Our target is a DUF1871 family protein from a Bacteroidales bacterium, with this sequence: MEQKVTPNSLFDQVNALLSSWNPLEVPDYVADTEYKDYVYDILDILKSGKDMESYIYNDMFVRAMGLGPSESAEREISTLCRSIENVYKEYSKSYEKY

We start from this antibody Fv, numbered sequentially along each chain: VH: QVQLQESGPGLVKPSETLSLTCTVSGGSVSSSGYSWGWIRQPPGKGLEWIGSIGHKGTTIYNPSLKSRVTISVDTSKNQFSLKMNSMTAADTAVYYCARLGWFSSSSGPYYSGSYFDYWGQGTLVTVSS VL: QSALTQPPSVSGAPGQRVAISCTGSSANIGAGVDVHWYQQLPRTAPKLLIYGNNYRPSGVPDRFSGSQSGTSASLVITGLQPEDEADYFCQSRERRRLQQVFGTGTKVTVL

In silico complex, binder last:
Amino acid sequence: MEQKVTPNSLFDQVNALLSSWNPLEVPDYVADTEYKDYVYDILDILKSGKDMESYIYNDMFVRAMGLGPSESAEREISTLCRSIENVYKEYSKSYEKY
Amino acid sequence: QVQLQESGPGLVKPSETLSLTCTVSGGSVSSSGYSWGWIRQPPGKGLEWIGSIGHKGTTIYNPSLKSRVTISVDTSKNQFSLKMNSMTAADTAVYYCARLGWFSSSSGPYYSGSYFDYWGQGTLVTVSS
Amino acid sequence: QSALTQPPSVSGAPGQRVAISCTGSSANIGAGVDVHWYQQLPRTAPKLLIYGNNYRPSGVPDRFSGSQSGTSASLVITGLQPEDEADYFCQSRERRRLQQVFGTGTKVTVL
């Protein structure tokens, strides 16, 4: 067995991005599970083509988490959205599809 | 070994701003793995969470109070603070500061629960109408 | 904003068993969010009694135990002692709204 560990699923890759962002500042061992419910919503948004940035900012960050709006949060979320879109694009071209 | 102590005025006039400070000893407000919270208890009633602040300064507030609450941290003094604007008689309560810890289930789709493991002694704040 | 529902009071004689229920909803306890318990002696701050449904911090006697099933949790005190006369609060959080939620409180009276 090669000692490599690879993210296998779109879910795992998106969860890793949310967990790394960790806007609630939970301990690292909590972060891996804290955001999983939001990942399911994000996957649905990716498939439907709805406004992911609005969901993450308004529904997740502000409404669900109760965090305050700020210019730095807006920039972080914009960067996160681009990263998620990249993961989705590469996953659609992934080894599993060939 | 961690101890928390509230300080601030015991009497606030209606419409004024409450300002409380919690001093932490035996630990650091910057310790990763912990958040720091404010809870209040009106006389003879239950507990109400006001809000919490994480070790990097991220704040989370009770939605019903969010518009008039600010929690902040001063790492140089090892303190965190509560400001609550526009006080009314309904805000008369004992105010506690507390440390928020997390418990994470090791398996399944369970969500981490957070709990308050160390509490200050509480300070009564009376809003005189 | 919802609170977790507890009976207002329970009572028992020394040595007896009492149980305190804590009923939530599908949005908190029923979603698998753990339940914590606090003991509040008269005119004192709450003290953590049980965390993570059934774990006892150091110094809490093993006659205190907790459990969780479905949308409810329970604190059981066996071998009831006079010093157990206090208010007891459960606490959890909303799964998708990071709001800490306390129970309505239960006064335990030792007869």
């Amino acid at each position: 067995m090669e000692q490599k560990v690879t993210p296998n699923s779109l879910f795992d890759q998106v969860n890793a991005l949310l967990s790394s962002w960790n806007p609630l500042e939970v301990p690292d061992y909590v972060a891996d599970t804290e955001y999983k419910d939001y990942v399911y919503d994000i996957l649905d948004i990716l498939k439907s083509g709805k406004d992911m940035e609005s969901y993450i900012y308004n529904d997740m960050f502000v409404r669900a988490m109760g965090l305050g709006p700020s210019e730095s949060a807006e920039r972080e979320i914009s960067t996160l959205c681009r990263s998620i879109e990249n993961v989705y694009k590469e996953y659609s071209k992934s080894y599993e599809k060939y | 070994q961690v101890q928390l102590q509230e300080s601030g005025p015991g009497l606030v006039k209606p419409s004024e701003t409450l300002s409380l400070t919690c001093t932490v000893s035996g630990g650091s407000v910057s310790s990763s793995g912990y958040s720091w919270g404010w809870i209040r208890q009106p006389p003879g009633k239950g507990l109400e969470w006001i809000g919490s602040i994480g070790h990097k300064g991220t704040t989370i507030y009770n939605p019903s109070l969010k518009s008039r609450v600010t929690i902040s941290v001063d790492t140089s003094k090892n303190q965190f603070s509560l400001k609550m604007n526009s006080m009314t008689a309904a805000d008369t309560a004992v105010y506690y500061c507390a440390r928020l810890g997390w418990f994470s289930s090791s398996s399944g789709p369970y969500y981490s629960g957070s709990y308050f493991d160390y509490w200050g002694q509480g300070t009564l704040v009376t809003v005189s109408s | 904003q919802s609170a977790l529902t507890q009976p207002p009071s329970v009572s028992g004689a020394p040595g007896q068993r009492v149980a305190i229920s804590c009923t939530g909803s599908s949005a908190n306890i029923g979603a698998g969010v753990d339940v914590h318990w606090y003991q509040q002696l008269p005119r004192t701050a709450p003290k953590l009694l049980i965390y993570g449904n059934n774990y006892r911090p150091s110094g809490v006697p093993d006659r205190f135990s907790g459990s969780q099933s479905g949308t409810s949790a329970s604190l059981v005190i066996t071998g009831l002692q006079p010093e157990d006369e206090a208010d007891y609060f459960c606490q959890s959080r909303e799964r998708r709204r990071l709001q800490q939620v306390f129970g309505t409180g239960t006064k335990v009276t030792v007869l």

Every structure and every change in binding here is computed rather than measured.

In the first round, after heavy Gly54 to Tyr, light Arg95 to His and light Arg96 to Thr, the binder is predicted to hold the target far more loosely than the starting design does. The arginines form salt bridges with target Asp37 and Asp41, respectively, while Gly54 just grazes target Glu25. The variant cannot be placed reliably, so lost charge and added bulk are both suspects. We keep the starting design.

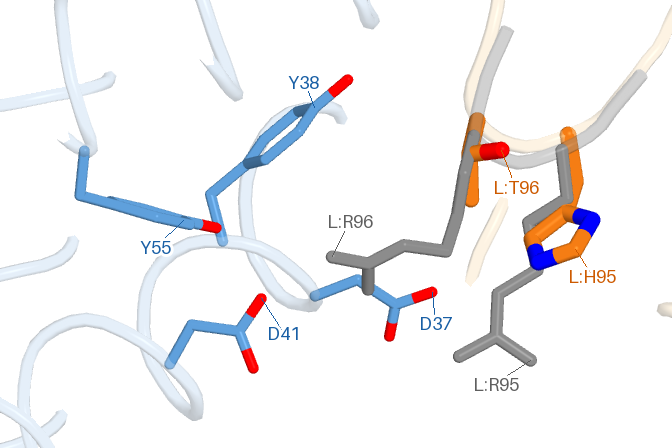
Light Arg95 to His and Arg96 to Thr, with old side chains gray, new ones orange, and target Asp37, Tyr38, Asp41 and Tyr55 blue. Only one of the repeated predictions is pictured each time, with dashes for its possible hydrogen bonds; only those that persist from model to model count as bonds in the text.

Next comes heavy Phe103 to Met, which leaves the modelled complex about as stable as before. Phenylalanine has no lasting contact, and the more flexible methionine only brushes target Tyr29 and Val30. Light Arg97 gains a hydrogen bond to the backbone of target Ala64, while heavy Ser104 stops resting on Tyr29. We leave this substitution behind.

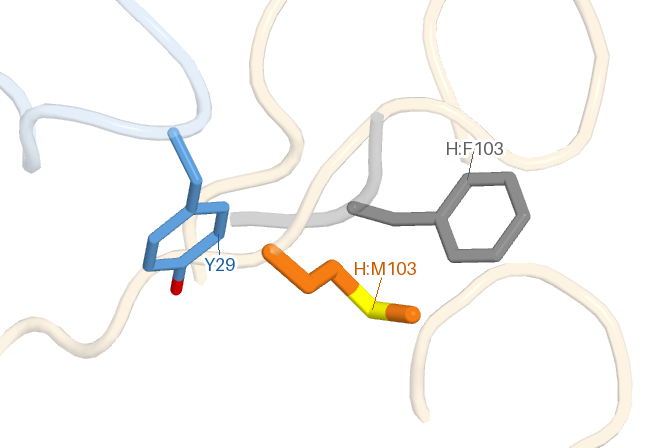
Heavy Phe103 to Met, beside target Tyr29.

Now consider heavy Gly54 to Arg with light Leu98 to Asn: predicted binding worsens. Leu98 makes a hydrophobic contact with target Leu24, for which polar asparagine seems a poor match. Arginine might complement target Glu25, but it needs much more room than glycine. With no trustworthy pose we cannot separate these explanations, and neither substitution stays.

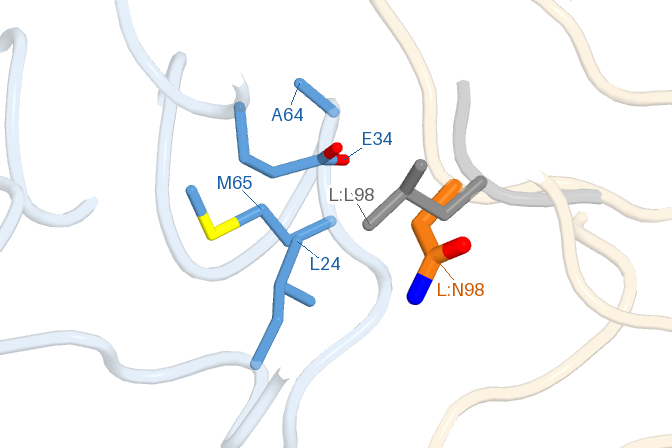
Light Leu98 to Asn, with target Leu24, Glu34, Ala64 and Met65.

Introducing light Leu98 to Ile leaves the computed affinity about unchanged. Isoleucine branches closer to the backbone, but it is similarly hydrophobic and lies against target Leu24 as leucine does. We stay with leucine.

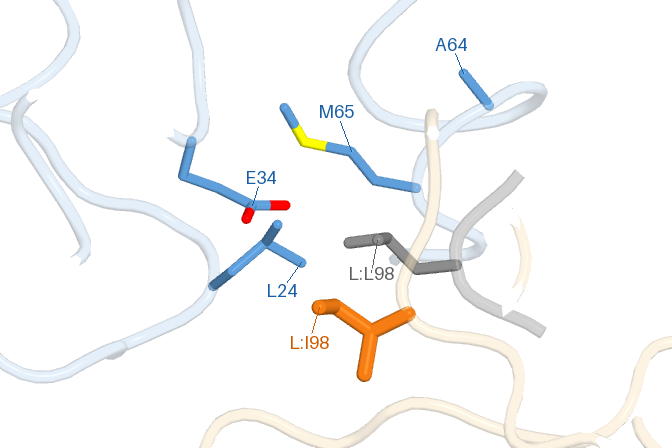
Light Leu98 to Ile, near target Leu24, Glu34, Ala64 and Met65.

If we change light Leu98 to Met, binding is expected to stay flat. This unbranched side chain also settles against target Leu24, suggesting that the contact does not demand an exact shape. The starting design remains the best design so far.

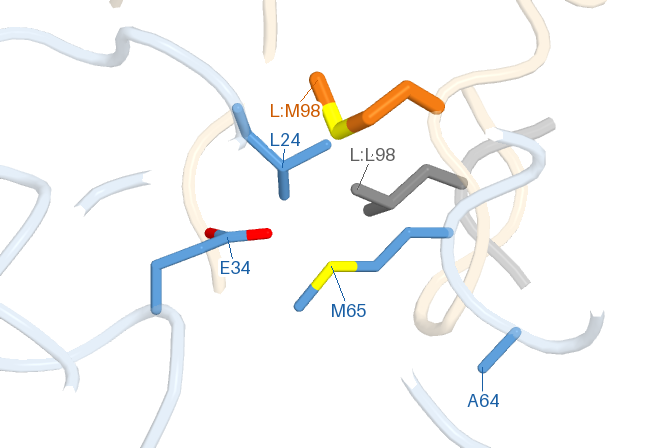
Light Leu98 to Met, among target Leu24, Glu34, Ala64 and Met65.

After heavy Gly54 to Lys, the binder's predicted grip is far looser. Glycine sits at the edge of target Glu25, and with lysine there is no dependable pose. This time the substitution stands alone, so we know which position is responsible. A positive charge beside a glutamate sounds attractive, but there is probably too little space for a long side chain. Glycine stays.

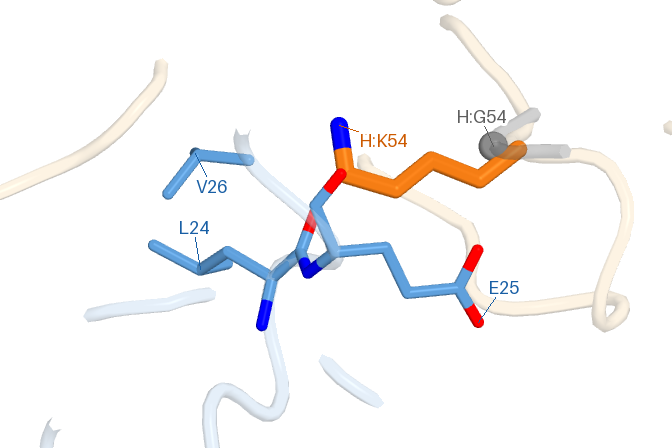
Heavy Gly54 to Lys, laid onto the earlier design's pose beside target Leu24, Glu25 and Val26.

The outcome of light Leu98 to Thr is a complex of much the same predicted stability. Threonine keeps the contact with target Leu24, adds one with Met65, and hydrogen bonds to the backbones of target Ala64 and Met65. Those additions bring no evident advantage, so we do not take it forward.

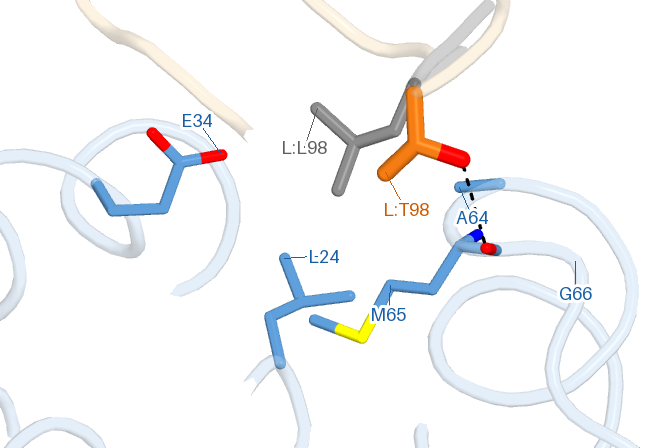
Light Leu98 to Thr, with target Leu24, Glu34, Ala64, Met65 and Gly66.

This round concerns light Arg96 to Gly: predicted binding holds. The salt bridge to target Asp41 disappears, but the glycine backbone hydrogen bonds to target Glu34 and Tyr38, and light Arg97 bonds to the backbone of target Ala64. These new bonds may offset the loss. We continue with the starting design.

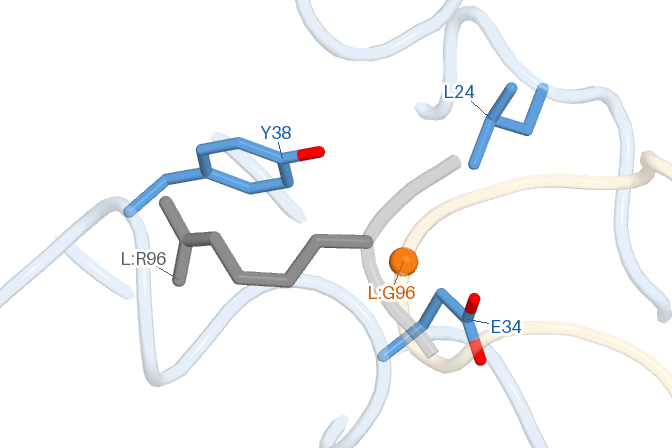
Light Arg96 to Gly, with the old binder laid onto the new pose near target Leu24, Glu34 and Tyr38.

Introducing heavy Thr59 to Ala increases the predicted affinity. Threonine, in CDR-H2, skims target Gly66 and Leu67, whereas the smaller alanine skims only Leu67. The contacts do not explain the gain. This becomes the best design so far, and we carry Ala59 forward.

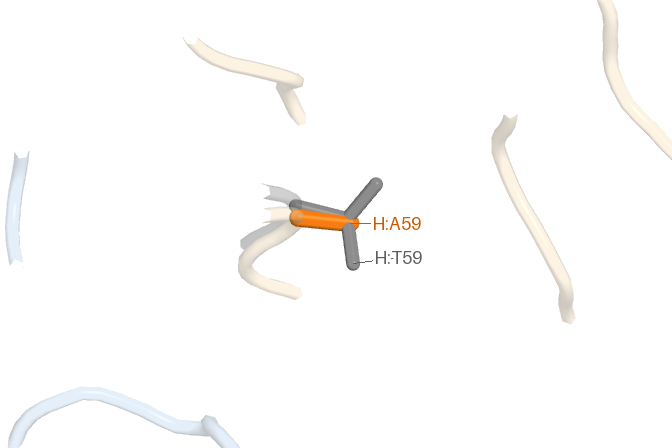
Heavy Thr59 to Ala, with no target residue close enough to draw.

If we combine heavy Gly33 to Phe with heavy Phe103 to Met, modelled binding goes up. Glycine hardly reaches target Pro27, but phenylalanine lays its ring against target Tyr29, while heavy Ser104 loses its contact there. Position 103 goes from no regular contact to grazing target Val30. New backbone hydrogen bonds join heavy Gly57 to target Glu25 and heavy Trp102 to Tyr29, and heavy Tyr110 meets target Lys36. Met103 alone is neutral in the starting design, which hints at a role for the new ring, though the pair may cooperate. We keep both.

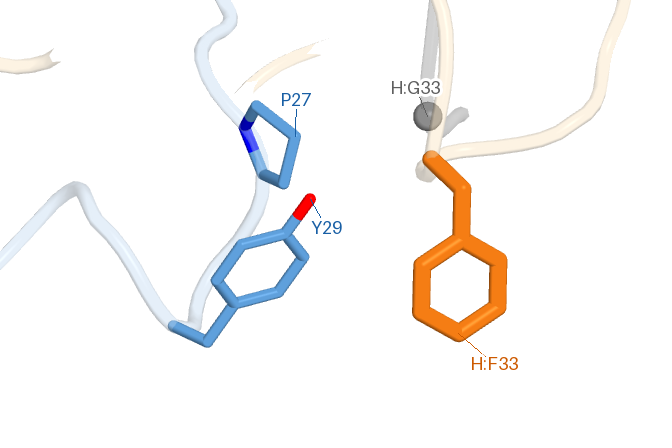
Heavy Gly33 to Phe, beside target Pro27 and Tyr29.

After heavy Phe33 to Asn and heavy Gly54 to Ala, the binder is predicted to hold on more tightly than the best design so far. Asparagine gives up the ring packing and only brushes target Pro27 and Tyr29. Alanine fits against target Glu25, which glycine scarcely reaches, although heavy Gly57 loses its bond there. A methyl group may fill a space too small for lysine, but we cannot divide the credit. Both substitutions go forward.

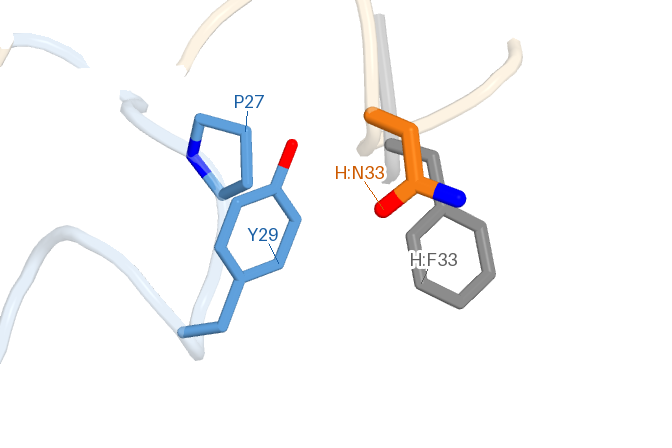
Heavy Phe33 to Asn, near target Pro27 and Tyr29.

Heavy Ser106 to Tyr leaves the computed stability of the complex about where it is. Neither residue at this CDR-H3 position engages the target consistently, so the ring apparently has nothing to work with. Heavy Ser112 loses a hydrogen bond to target Glu34 without obvious cost. We retain Ser106.

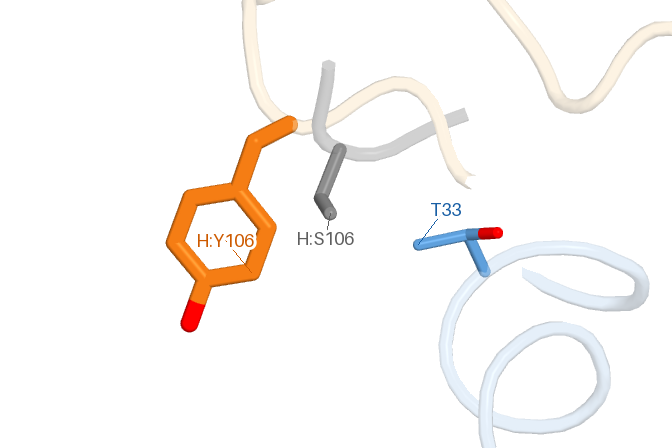
Heavy Ser106 to Tyr, with target Thr33.

We turn to heavy Ser32 to Phe with light Asn53 to Ser: predicted binding worsens. Heavy position 32 only grazes target Pro27 with either side chain, and light position 53 has no persistent contact before or after. The contacts leave this loss unexplained, and we drop both substitutions.

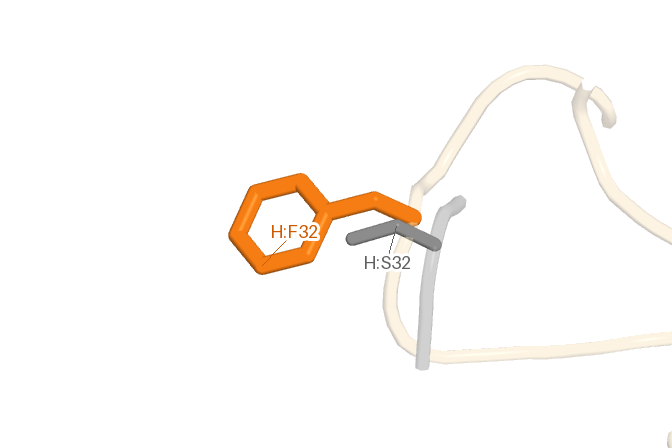
Heavy Ser32 to Phe, with no target residue near enough to show.

Introducing heavy Trp102 to Leu, heavy Ser112 to Asn and light Arg96 to Ser sharply decreases the predicted affinity. Tryptophan covers target Val26, Pro27 and Val30 and makes a backbone hydrogen bond with Tyr29, while leucine merely rests on Pro27 and Tyr29. Asn112 loses serine's bond to target Glu34. Ser96 gives up salt bridges to target Asp37 and Asp41 and only skims Ala64.

The binder shifts, making some new heavy-chain contacts but breaking the salt bridge from light Arg93 to Glu34. Losing a broad ring and charge pairing together plausibly explains the fall, though no single cause is isolated. We keep none of these.

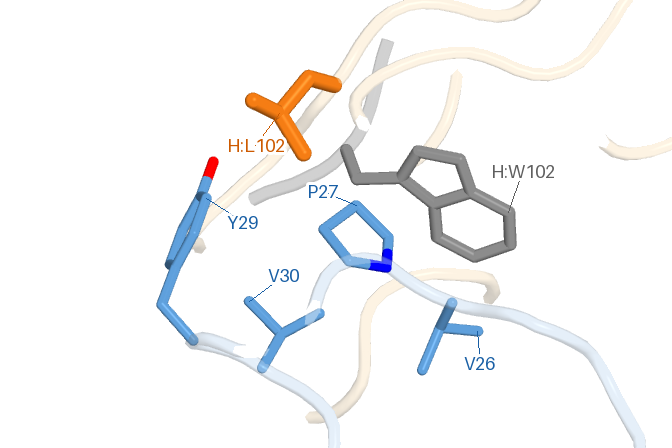
Heavy Trp102 to Leu, with target Val26, Pro27, Tyr29 and Val30.

If we apply heavy Ala54 to Leu and light Arg93 to Asn, binding is expected to go down steeply. Leucine may overfill the spot where alanine meets target Glu25, and neutral asparagine cannot replace arginine's salt bridge to target Glu34. No reliable pose emerges to check either idea, and we discard the pair.

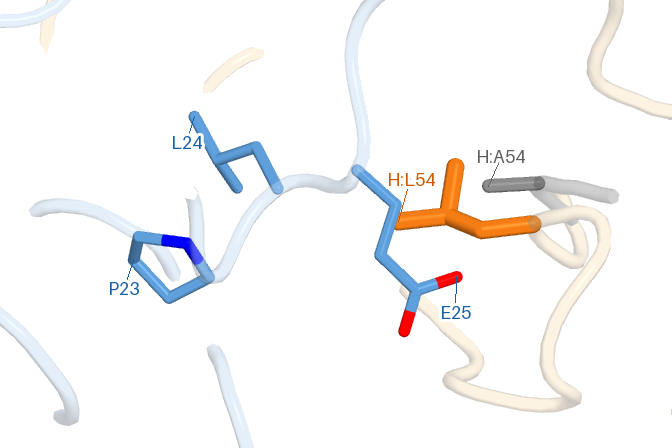
Heavy Ala54 to Leu, beside target Pro23, Leu24 and Glu25.

After heavy Asn33 to Gly, the modelled hold is looser than that of the best design so far. The faint contact with target Tyr29 goes, and the one with Pro27 remains. Heavy Gly57 regains its bond to target Glu25 and light Leu98 reaches target Val26, so contacts alone explain little. Perhaps glycine leaves CDR-H1 too flexible. Asn33 stays.

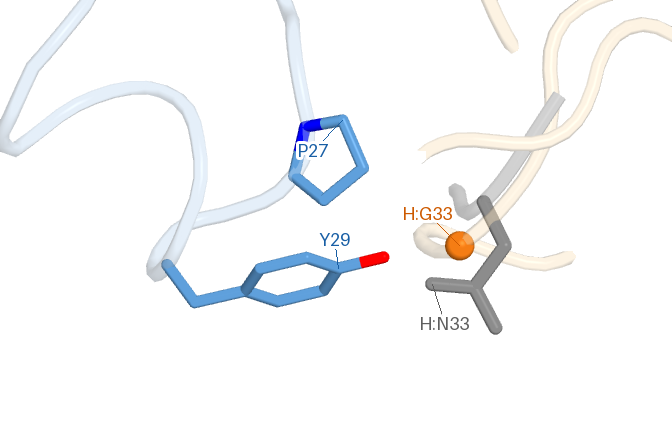
Heavy Asn33 to Gly, with target Pro27 and Tyr29.

The predicted outcome of heavy Lys56 to Asn is a greatly destabilized complex. Lysine lies against target Glu25 and makes a backbone hydrogen bond with it. Asparagine still touches and hydrogen bonds to Glu25, but the backbone bonds from both position 56 and heavy Thr58 disappear. A new bond from light Arg97 to the backbone of target Arg63 does not compensate. Lysine probably supplies helpful charge and supports the loop's shape, and we keep it.

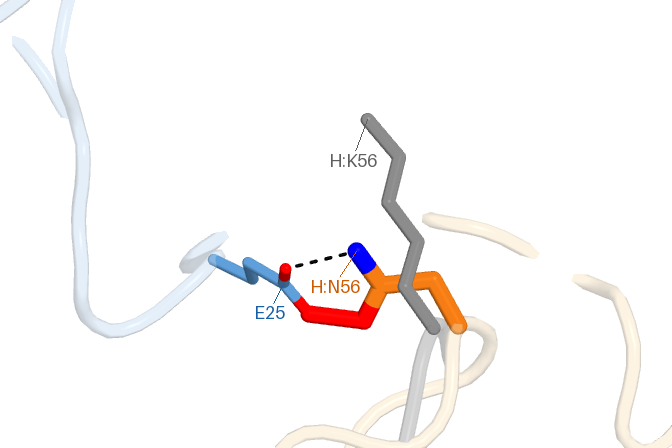
Heavy Lys56 to Asn, beside target Glu25.

Now take heavy Ser104 to Val, light Val33 to Phe and light Leu98 to Ile together: predicted binding improves. Where serine skims target Tyr29 and Val30, valine makes a hydrophobic contact with Val30. Light position 33 has no sustained contact either way. Ile98 keeps target Leu24, adds Met65 and bonds backbone to backbone with Ala64, while light Arg96 settles against target Tyr38. Ile98 alone is neutral in the starting design, so Val104 is a tempting explanation, but the credit belongs to the combination. We keep all three.

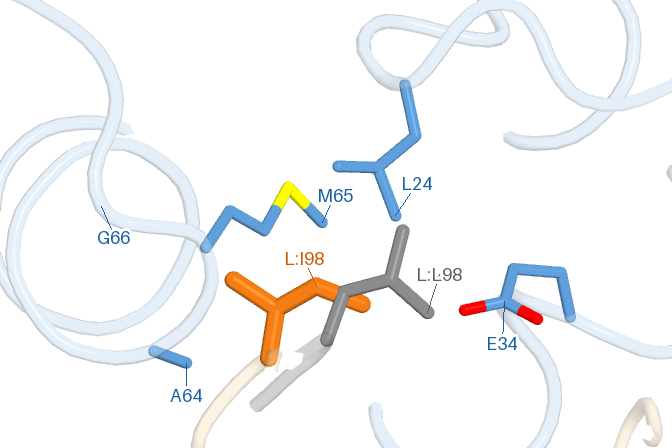
Light Leu98 to Ile, with target Leu24, Glu34, Ala64, Met65 and Gly66.

That gives us the best design overall, predicted to bind far better than the start: VH: QVQLQESGPGLVKPSETLSLTCTVSGGSVSSSNYSWGWIRQPPGKGLEWIGSIAHKGTAIYNPSLKSRVTISVDTSKNQFSLKMNSMTAADTAVYYCARLGWMVSSSGPYYSGSYFDYWGQGTLVTVSS VL: QSALTQPPSVSGAPGQRVAISCTGSSANIGAGFDVHWYQQLPRTAPKLLIYGNNYRPSGVPDRFSGSQSGTSASLVITGLQPEDEADYFCQSRERRRIQQVFGTGTKVTVL

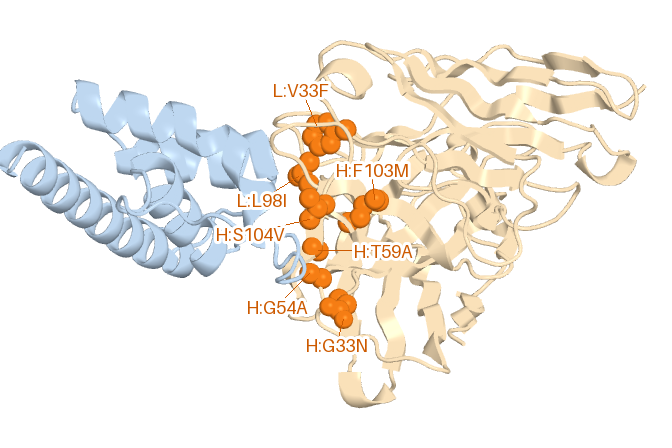
The whole final complex, with the target pale blue, the binder pale orange and side chains that differ from the start as orange spheres.

So what does this target want? Around its Glu25, the predictions favor a closely fitting CDR-H2, with small heavy Ala54, positive Lys56 and hydrogen-bonding Thr58. Against target Val26, Pro27, Tyr29 and Val30, they favor hydrophobic surface, supplied by heavy Trp102 with Val104 alongside. Heavy Asn33 is preferred to glycine, and heavy Ala59 to threonine, for less clear reasons.

The target's acidic Glu34, Asp37 and Asp41 pair with light Arg93, Arg95 and Arg96, though Arg96 can give way to glycine in the starting design. Heavy Tyr110, Tyr111 and Ser112 add packing and hydrogen bonds along that helical stretch. At target Leu24, light position 98 accepts leucine, isoleucine, methionine or threonine, all of which offer some nonpolar surface.

The predictions argue against long or bulky residues at heavy 54, against asparagine at heavy 56, and against shrinking heavy Trp102 while also removing polar contacts to the target's acidic residues.